Researcher: The target is a lipoyl-binding domain-containing protein from Bacillota, and the binder is an antibody Fv, a heavy-chain and a light-chain variable domain. The surface of interest poses a mixed problem. Strands and loops offer backbone groups and small or greasy side chains, while several glutamates crowd around them with negative charge. A binder has to cover the greasy parts without leaving the charges unanswered. These are the sequences.

Target: MMVEVQVPMIGQSGMDVKIEVWLAEEGAHIEKGEPLYELSNEKLNQEIESPATGILVKILVPEGETVAVGDILAHIEE

Starting binder, heavy chain then light chain: VH: QVQLKESGPGLVAPSQSLSITCTVSGFSLTDYNVHWVRQPPGKGLEWLGIIKVLDEIYYDSALMSRLSISKDNSKSQVFLKMNSLQSTDTAMYYCASRSVRKRNLEDYWGQGTLVTVSA VL: DVLMTQTPLSLPVSLGDQASISCRSSQILLKYGVETSPEWYLQKPGQSPKLLIYKNRQAHSGVPDRFSGSGSGTDFTLKISGVEAEDLGVYYCFQSSQSPYTFGGGTQLEIK

Here is the predicted structure of the unmutated complex.
């Protein structure tokens, strides 16, 4: 089953955020609740936990790109 | 606890093929990408290729027609094959692993195996 | 292919000096992906390379504070504050932003 990793709401509504770093690369086995990536903006930097346990099969949005709430960042196969 | 050990032929005649096995312990090949790197005597490091955990393989551009990388996860082994050896292929050959999880990045190298191509 | 050019080729220093090693890439290394870049390795005589710095600025586990990486774009620097005898060897920069991955030519750090 494919899980879409989406940008969560962080900070003030409507603020764009940047993918600061991916904490794993494609192929990694990830546990639900494990830190998976970091988002940042002018005011904060936050680790975001994986929503699912499985294999990180695809990263769609690399480090350094700006994203908005709800954007799909990656796929995890359960 | 982690070890990588290269096992190769030592001495090889020109035009023959090289096969090196990297045997790993202390980690699973499903969690680490593996690079092959060589170093001719007295010279710098040369990257040869990588096999990733999802089985993507990339090679050095100049050598790719002569190289083959494969692995067997169940045996904890990674293989390098190089065809049509010449004296300029004489080098120390290393396998090196890099964890796919980056939070506690792990980078391990074998001690290398010397391969001499002698006319 | 990305060419990594290191300078100097040889760097004689006195113990306690600061050392700076330059690595210049032929292309911008700010690529999207999961590989760190550039990395810096030390190869001591008779040993396998050891990772010092990854993602340009991150110290690998167990690396002393005197090692730091800096730079951006195409110009990168490894600095060693207060060189110690155990720092002798050949330093390599390495890029893994774009296949094929490439090492710099090396910089030999040696004591005067």

Modeller: Residues count sequentially along each chain, not by an antibody scheme. Every structure and verdict here is computed; no affinity has been measured, so whether any of these designs binds is unknown. The starting binder is the first incumbent, and the model finds no pose for it that it trusts.

Researcher: Start in the third heavy-chain loop, CDR-H3. Is the interaction with the target likely to be reinforced by heavy-chain V100→A with R101→G?

Modeller: No, likely undermined: the candidate is predicted to be worse, and the incumbent stays. Both mutations trim side chains, one greasy and one positively charged. Neither version has a reliable pose, so there are no contacts to explain the result.

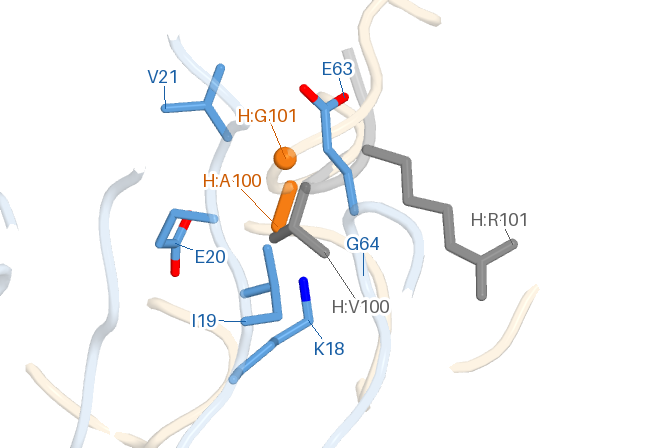
Heavy-chain V100→A and R101→G near target K18, E20 and E63, with the old side chains gray, the new ones orange, the target's residues blue and the old binder laid onto the new pose. These views use one predicted model apiece and draw its polar contacts as dashes; the discussion ignores those that don't recur across predictions.

Researcher: How does pairing heavy-chain K102→M, also in CDR-H3, with light-chain K55→N in CDR-L2 alter the way the binder recognises the target?

Modeller: Recognition worsens, by prediction, and the incumbent is kept. Two positive charges disappear together, which may be unhelpful beside so many glutamates. That is only a guess from charge, since the model places neither residue dependably before or after.

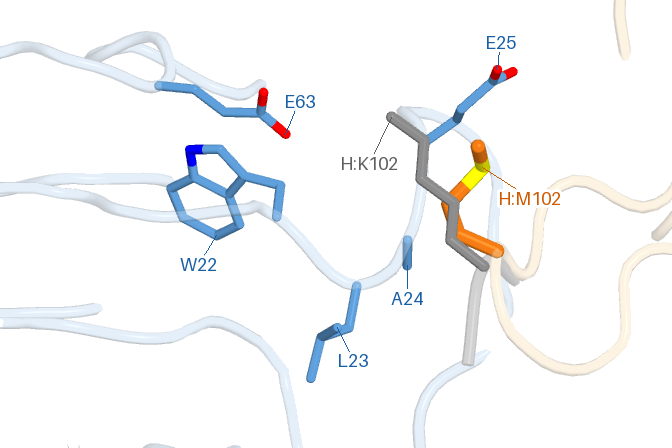
Heavy-chain K102→M, drawn with target W22, L23, A24, E25 and E63.

Researcher: Were the binder to carry light-chain Y32→R and G33→R, neighbours in CDR-L1, how would it fare against the target relative to the incumbent?

Modeller: Likely worse, so the incumbent is unchanged. The pair adds two positive charges, so extra positive charge is evidently not enough by itself in the prediction. Without a trustworthy pose on either side, the cause stays open.

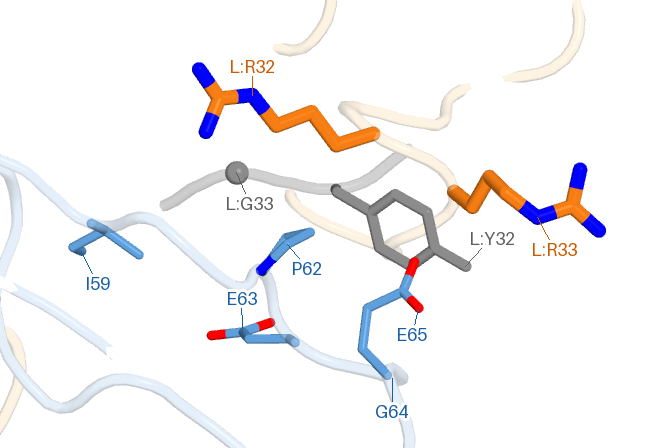
Light-chain Y32→R and G33→R, drawn with target P62, E63 and E65.

Researcher: Can heavy-chain N33→R in CDR-H1 with L54→V in CDR-H2 be regarded as beneficial for engagement of the target?

Modeller: No, it is predicted to be detrimental, and the incumbent stays. One mutation swaps a small polar side chain for a long charged one; the other shortens a greasy one. Again no pose is firm enough to say which matters.

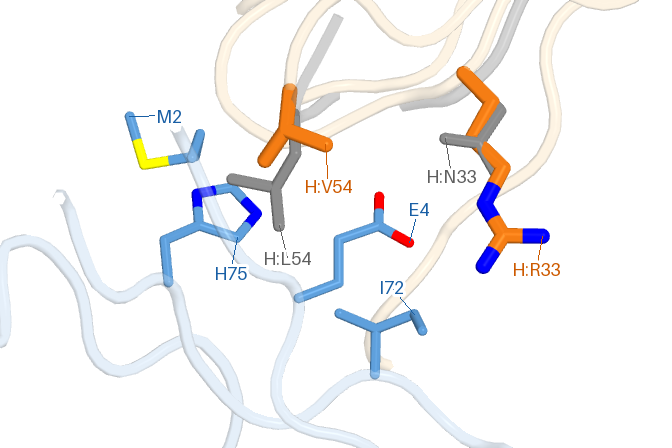
Heavy-chain N33→R and L54→V near target M2, E4, I72 and H75, with the old binder laid onto the new pose.

Researcher: Back to CDR-H3, with heavy-chain V100→I and K102→L. Should this candidate be considered a downgrade from the incumbent?

Modeller: No, an upgrade, and a large one by prediction. It becomes the incumbent, now with a confident pose. I100 pairs backbone to backbone with target E25 and packs against E25, G27 and A28. L102 does the same kind of pairing with target L23 and lies against L23, A24 and E25. Greasy side chains plausibly suit this stretch, but the two mutations arrive together, so neither can claim the gain.

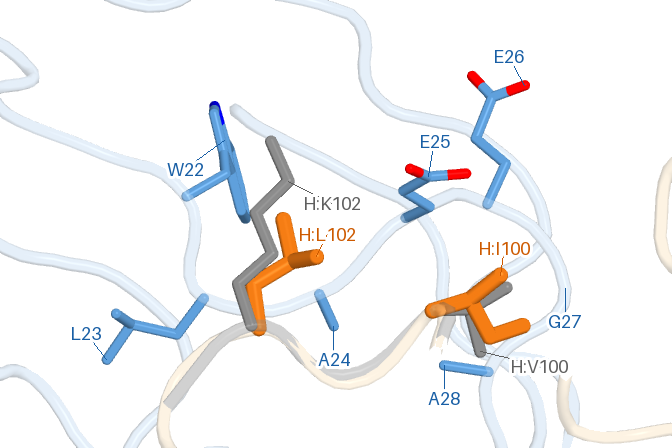
Heavy-chain V100→I and K102→L, drawn with target L23, A24, E25, G27 and A28.

Researcher: Does combining heavy-chain N33→S with L102→Y weaken or strengthen the association of the binder with the target?

Modeller: It weakens it, severely by prediction, and the incumbent stays. There, N33 hydrogen-bonds to target E25, while L102 holds L23 through its backbone and covers L23, A24 and E25. In the candidate the confident pose is gone, and those contacts with it. A bulkier, more polar Y102 may fit the greasy patch poorly, though N33→S could be equally responsible.

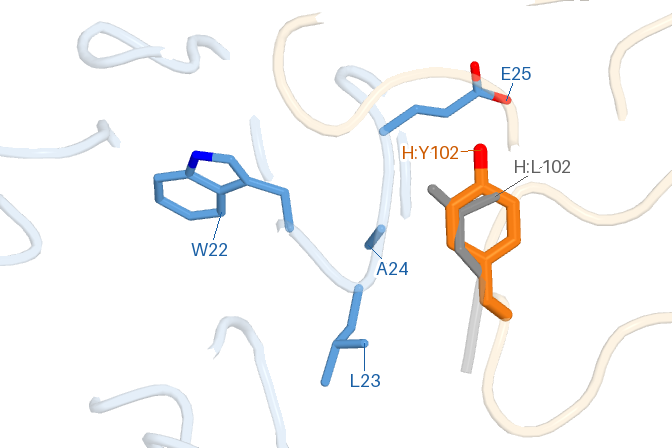
Heavy-chain L102→Y, drawn with target W22, L23, A24 and E25.

Researcher: Is the interaction likely to be reinforced by heavy-chain R101→K together with light-chain Y32→F?

Modeller: Yes, likely reinforced, and this candidate becomes the incumbent. K101 keeps what R101 had: a side-chain hydrogen bond to the backbone of target H29 and a salt bridge with E34. F32 still rests on target P62, as Y32 did. The one listed change elsewhere is a loss, heavy-chain R103 leaving P35. The contacts therefore don't account for the predicted gain.

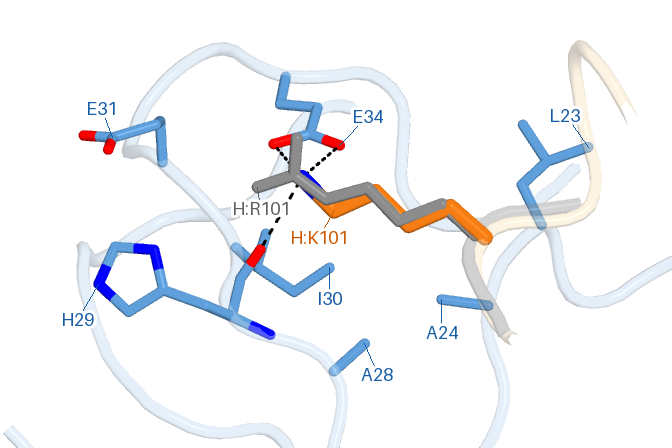
Heavy-chain R101→K, drawn with target A28, H29, I30 and E34.

Researcher: How do heavy-chain V53→I, in CDR-H2, and I100→L alter the way the binder recognises the target?

Modeller: Recognition worsens greatly in the prediction, and the incumbent is retained. Its V53 sits against target G27, and its I100 pairs with the E25 backbone while packing on E25, G27 and A28. With both mutations, the model no longer settles on a pose. All these side chains are greasy, so a change of size or shape in a tight spot is the likelier culprit, but the pair can't be separated.

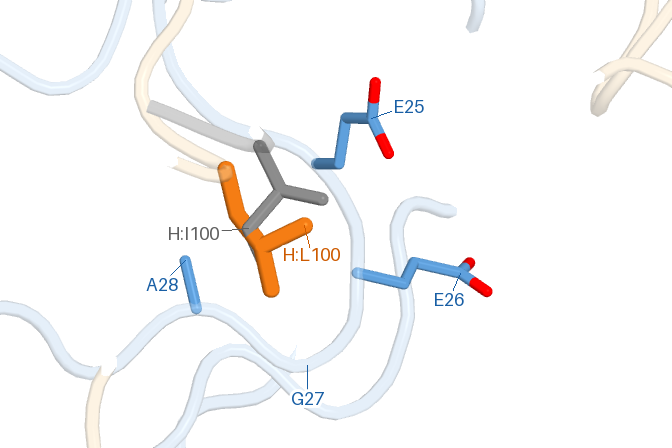
Heavy-chain I100→L, drawn with target E25, E26, G27 and A28.

Researcher: Were the binder to carry heavy-chain K101→M and light-chain F32→H, how would it fare relative to the incumbent?

Modeller: Likely far worse, so the incumbent stands. M101 gives up the hydrogen bond to H29 and the salt bridge with E34, and packs on target A24, A28 and I30 instead. H32 still covers P62. Losing a positive charge opposite E34 is a reasonable explanation, although F32→H may contribute.

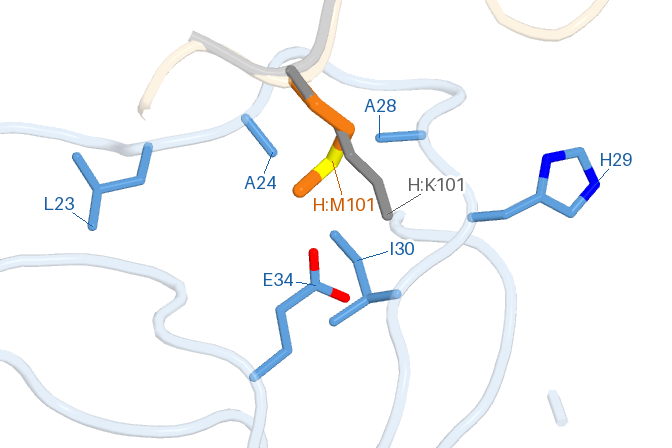
Heavy-chain K101→M, drawn with target A24, A28, H29, I30 and E34.

Researcher: Can heavy-chain K101→R with L102→Y be regarded as beneficial for engagement of the target?

Modeller: No, it is predicted to be detrimental, and the incumbent remains. R101 preserves the links to H29 and E34. Y102 keeps the backbone pairing with L23 and gains a hydrogen bond to E25, but no longer packs on A24 or E25. On the light chain, F32 leaves P62 and V34 leaves E63. The new polar contact perhaps doesn't repay the lost packing.

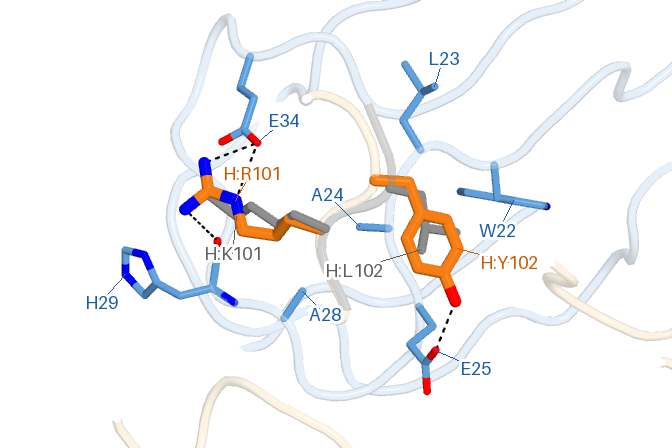
Heavy-chain K101→R and L102→Y, drawn with target L23, A24, E25, H29 and E34.

Researcher: Should the candidate with heavy-chain K101→R and light-chain F32→L be considered a downgrade from the incumbent?

Modeller: Yes, a downgrade by prediction, and it is not carried forward. R101 again reaches the H29 backbone and E34, and L32 still packs on P62. Nothing in the listed contacts explains the drop.

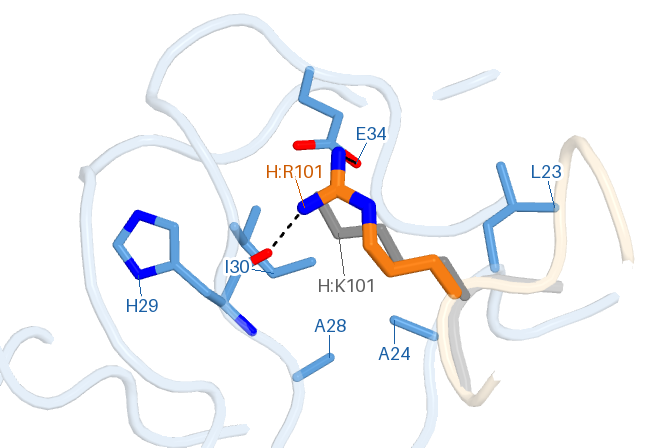
Heavy-chain K101→R, drawn with target A28, H29, I30 and E34.

Researcher: Now a single mutation, heavy-chain I100→V, which restores the starting residue. Does it weaken or strengthen the association with the target?

Modeller: It strengthens it, by prediction, and the candidate becomes the incumbent. V100 keeps the backbone pairing with E25 and the packing on E25 and A28, but drops G27. Light-chain V34 moves from E63 onto E25. One new feature looks unfavourable: heavy-chain E56 now lies near target E26, negative beside negative. The smaller V100 may simply fit better here. Since the mutation is alone, the predicted gain belongs to it.

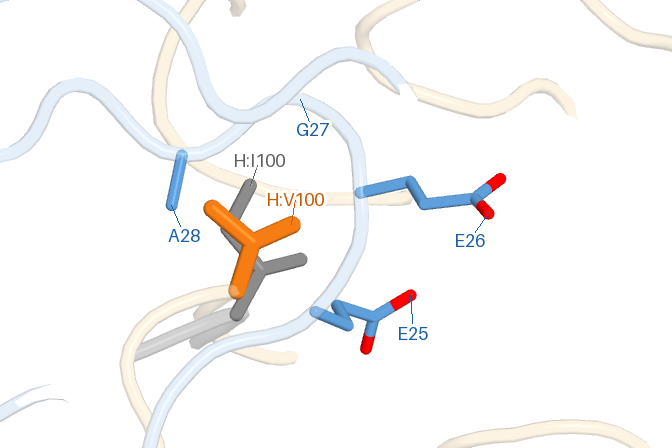
Heavy-chain I100→V, drawn with target E25, E26, G27 and A28.

Researcher: Is the interaction likely to be reinforced by heavy-chain L54→Y, in CDR-H2, plus light-chain V34→S, in CDR-L1?

Modeller: No, likely undermined, and by a wide margin; the incumbent stays. L54 packs on target E26, G27 and V57, whereas Y54 lies on G27, I55 and V57. V34 covers W22 and E25, but S34 only grazes P62 and E63. K101 gains packing on I30, and E56 is no longer close to E26, yet neither rescues the prediction. Swapping greasy V34 for small, polar S34 probably costs cover, with L54→Y a possible partner in the loss.

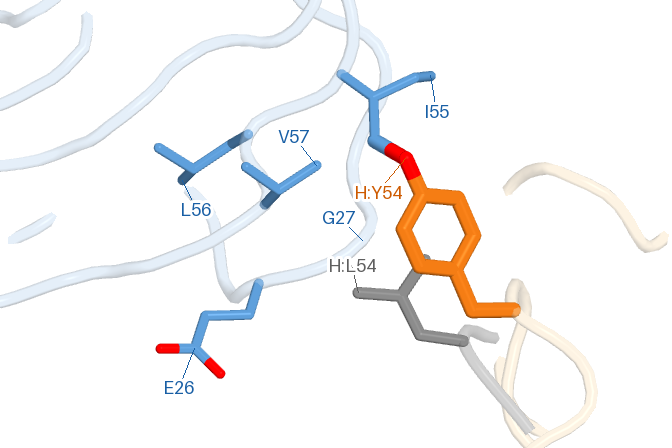
Heavy-chain L54→Y, drawn with target E26, G27, I55 and V57.

Researcher: How does heavy-chain V100→P, on its own, alter the way the binder recognises the target?

Modeller: Recognition worsens sharply in the prediction, and the incumbent is kept. P100 retains the backbone pairing with E25 and packs on E25, G27 and A28, so its own contacts look intact. L102 also gains packing on E25. What disappears is the N33 hydrogen bond to E25, along with the E56 approach to E26. Losing that polar link may matter, but the contacts give only a partial answer.

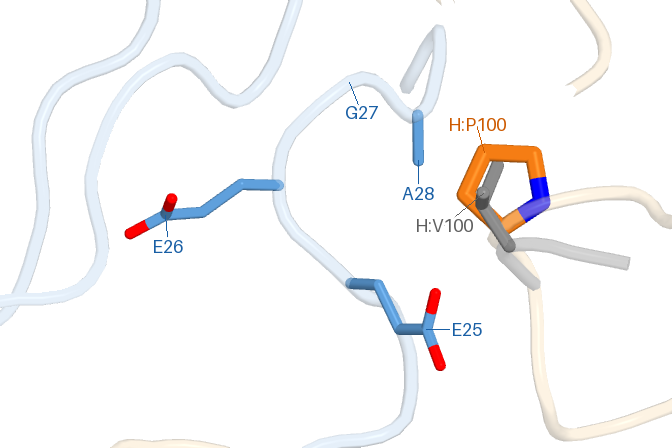
Heavy-chain V100→P, drawn with target E25, E26, G27 and A28.

Researcher: Were the binder to carry heavy-chain R103→Y, alone and still in CDR-H3, how would it fare relative to the incumbent?

Modeller: Likely far worse, so the incumbent holds. R103 forms a salt bridge with target E47. Y103 can't, being uncharged; it pairs with the L23 backbone, packs on L23 and E34, and hydrogen-bonds to E34. K101 now packs on E34 too, while light-chain V34 leaves E25. The lost charge pairing is the plainest explanation, despite the several new contacts.

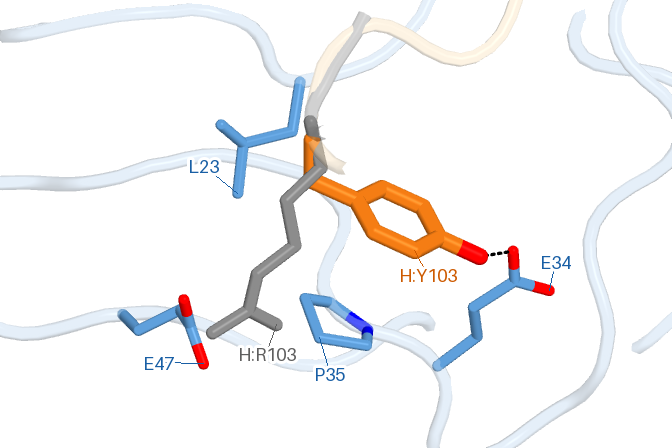
Heavy-chain R103→Y, drawn with target L23, E34, P35 and E47.

Researcher: Can heavy-chain L102→I with light-chain F32→Y be regarded as beneficial for engagement of the target?

Modeller: No, it is predicted to be strongly detrimental, and the incumbent stays. I102 reproduces L102's contacts, the backbone pairing with L23 and packing on L23 and A24. Y32 packs on P62, which F32 only brushes. R103 gains backbone pairing and packing at L23, while V34 shifts from E25 to P62. That shift is the only listed loss, and it hardly explains so large a fall.

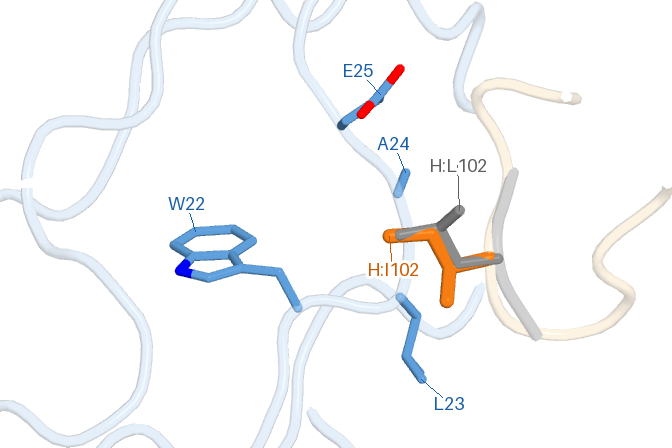
Heavy-chain L102→I, drawn with target W22, L23, A24 and E25.

Researcher: Should heavy-chain L102→K with light-chain H60→N, in CDR-L2, be considered a downgrade from the incumbent?

Modeller: Yes, a steep downgrade by prediction, and the incumbent is unchanged. K102 keeps the backbone pairing and packing at L23 but loses A24. V34 moves from E25 to E63. Position 60 has no steady target contact either way. A charged side chain probably suits greasy L23 and A24 less well than L102 does, though the pairing leaves some doubt.

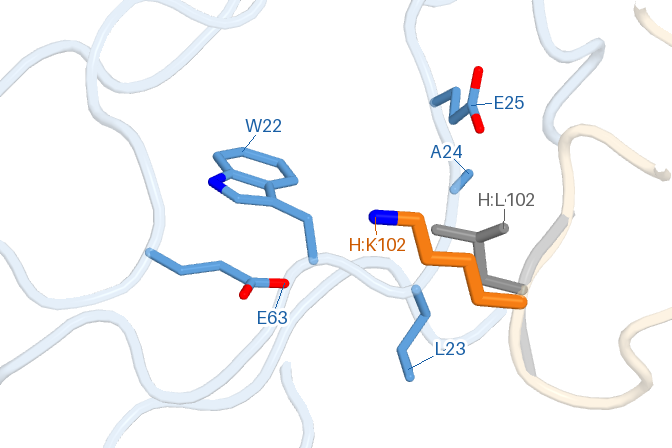
Heavy-chain L102→K, drawn with target L23, A24, E25 and E63.

Researcher: Does heavy-chain L102→N with light-chain F32→L weaken or strengthen the association of the binder with the target?

Modeller: It weakens it, again by a large predicted margin, and the incumbent stays. N102 adds a side-chain hydrogen bond to the backbone of W22 and keeps L23, but loses A24. L32 packs on P62 and E65, more than F32 manages, while V34 moves from E25 to E63. Polar N102 may cover the greasy patch less well; the shared change prevents a firm verdict.

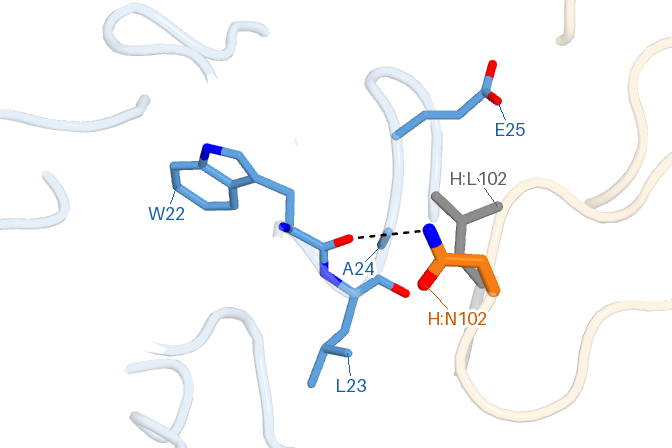
Heavy-chain L102→N, drawn with target W22, L23, A24 and E25.

Researcher: Which design stands at the end, and how does it differ from the start?

Modeller: The overall best is the candidate made by heavy-chain I100→V. It differs from the start by heavy-chain R101→K and K102→L and light-chain Y32→F, and is predicted to be far better, with a confident interface.

Final binder, heavy chain then light chain: VH: QVQLKESGPGLVAPSQSLSITCTVSGFSLTDYNVHWVRQPPGKGLEWLGIIKVLDEIYYDSALMSRLSISKDNSKSQVFLKMNSLQSTDTAMYYCASRSVKLRNLEDYWGQGTLVTVSA VL: DVLMTQTPLSLPVSLGDQASISCRSSQILLKFGVETSPEWYLQKPGQSPKLLIYKNRQAHSGVPDRFSGSGSGTDFTLKISGVEAEDLGVYYCFQSSQSPYTFGGGTQLEIK

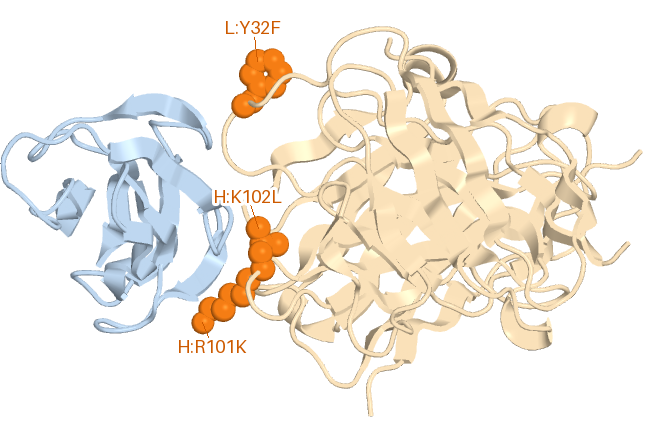
The whole final complex, target pale blue and binder pale orange, with the side chains that differ from the start as orange spheres.

Researcher: What does this target want from a binder?

Modeller: The predictions favor a CDR-H3 that runs along target L23 to H29 and alternates grease with positive charge. At heavy-chain 100 they favor V: I is somewhat less good, and P alone is far worse despite similar contacts. At 102 they favor L; Y, I, K and N all fall behind, though always alongside another mutation. Backbone pairing with L23 survives most of those swaps, so it isn't sufficient.

Position 101 wants a positive charge for E34, with K preferred to R, though R was only set against K in combinations. Position 103 wants R, facing E47; Y there, tested alone, is strongly disfavoured.

Around that core, N33 reaches E25, V53 and L54 cover G27 and its neighbours, light-chain V34 covers W22 and E25, and light-chain K55 forms a salt bridge with E63. Changes at these positions all score worse, but never in isolation, so keeping them is the cautious choice. F32 has little contact, and its role remains unclear.

What to avoid, then, is removing positive charge that faces a glutamate, or trading the greasy cover at 102 for polarity. E56, close to like-charged E26, looks like a weak point, but no candidate mutates it, so that remains an open question.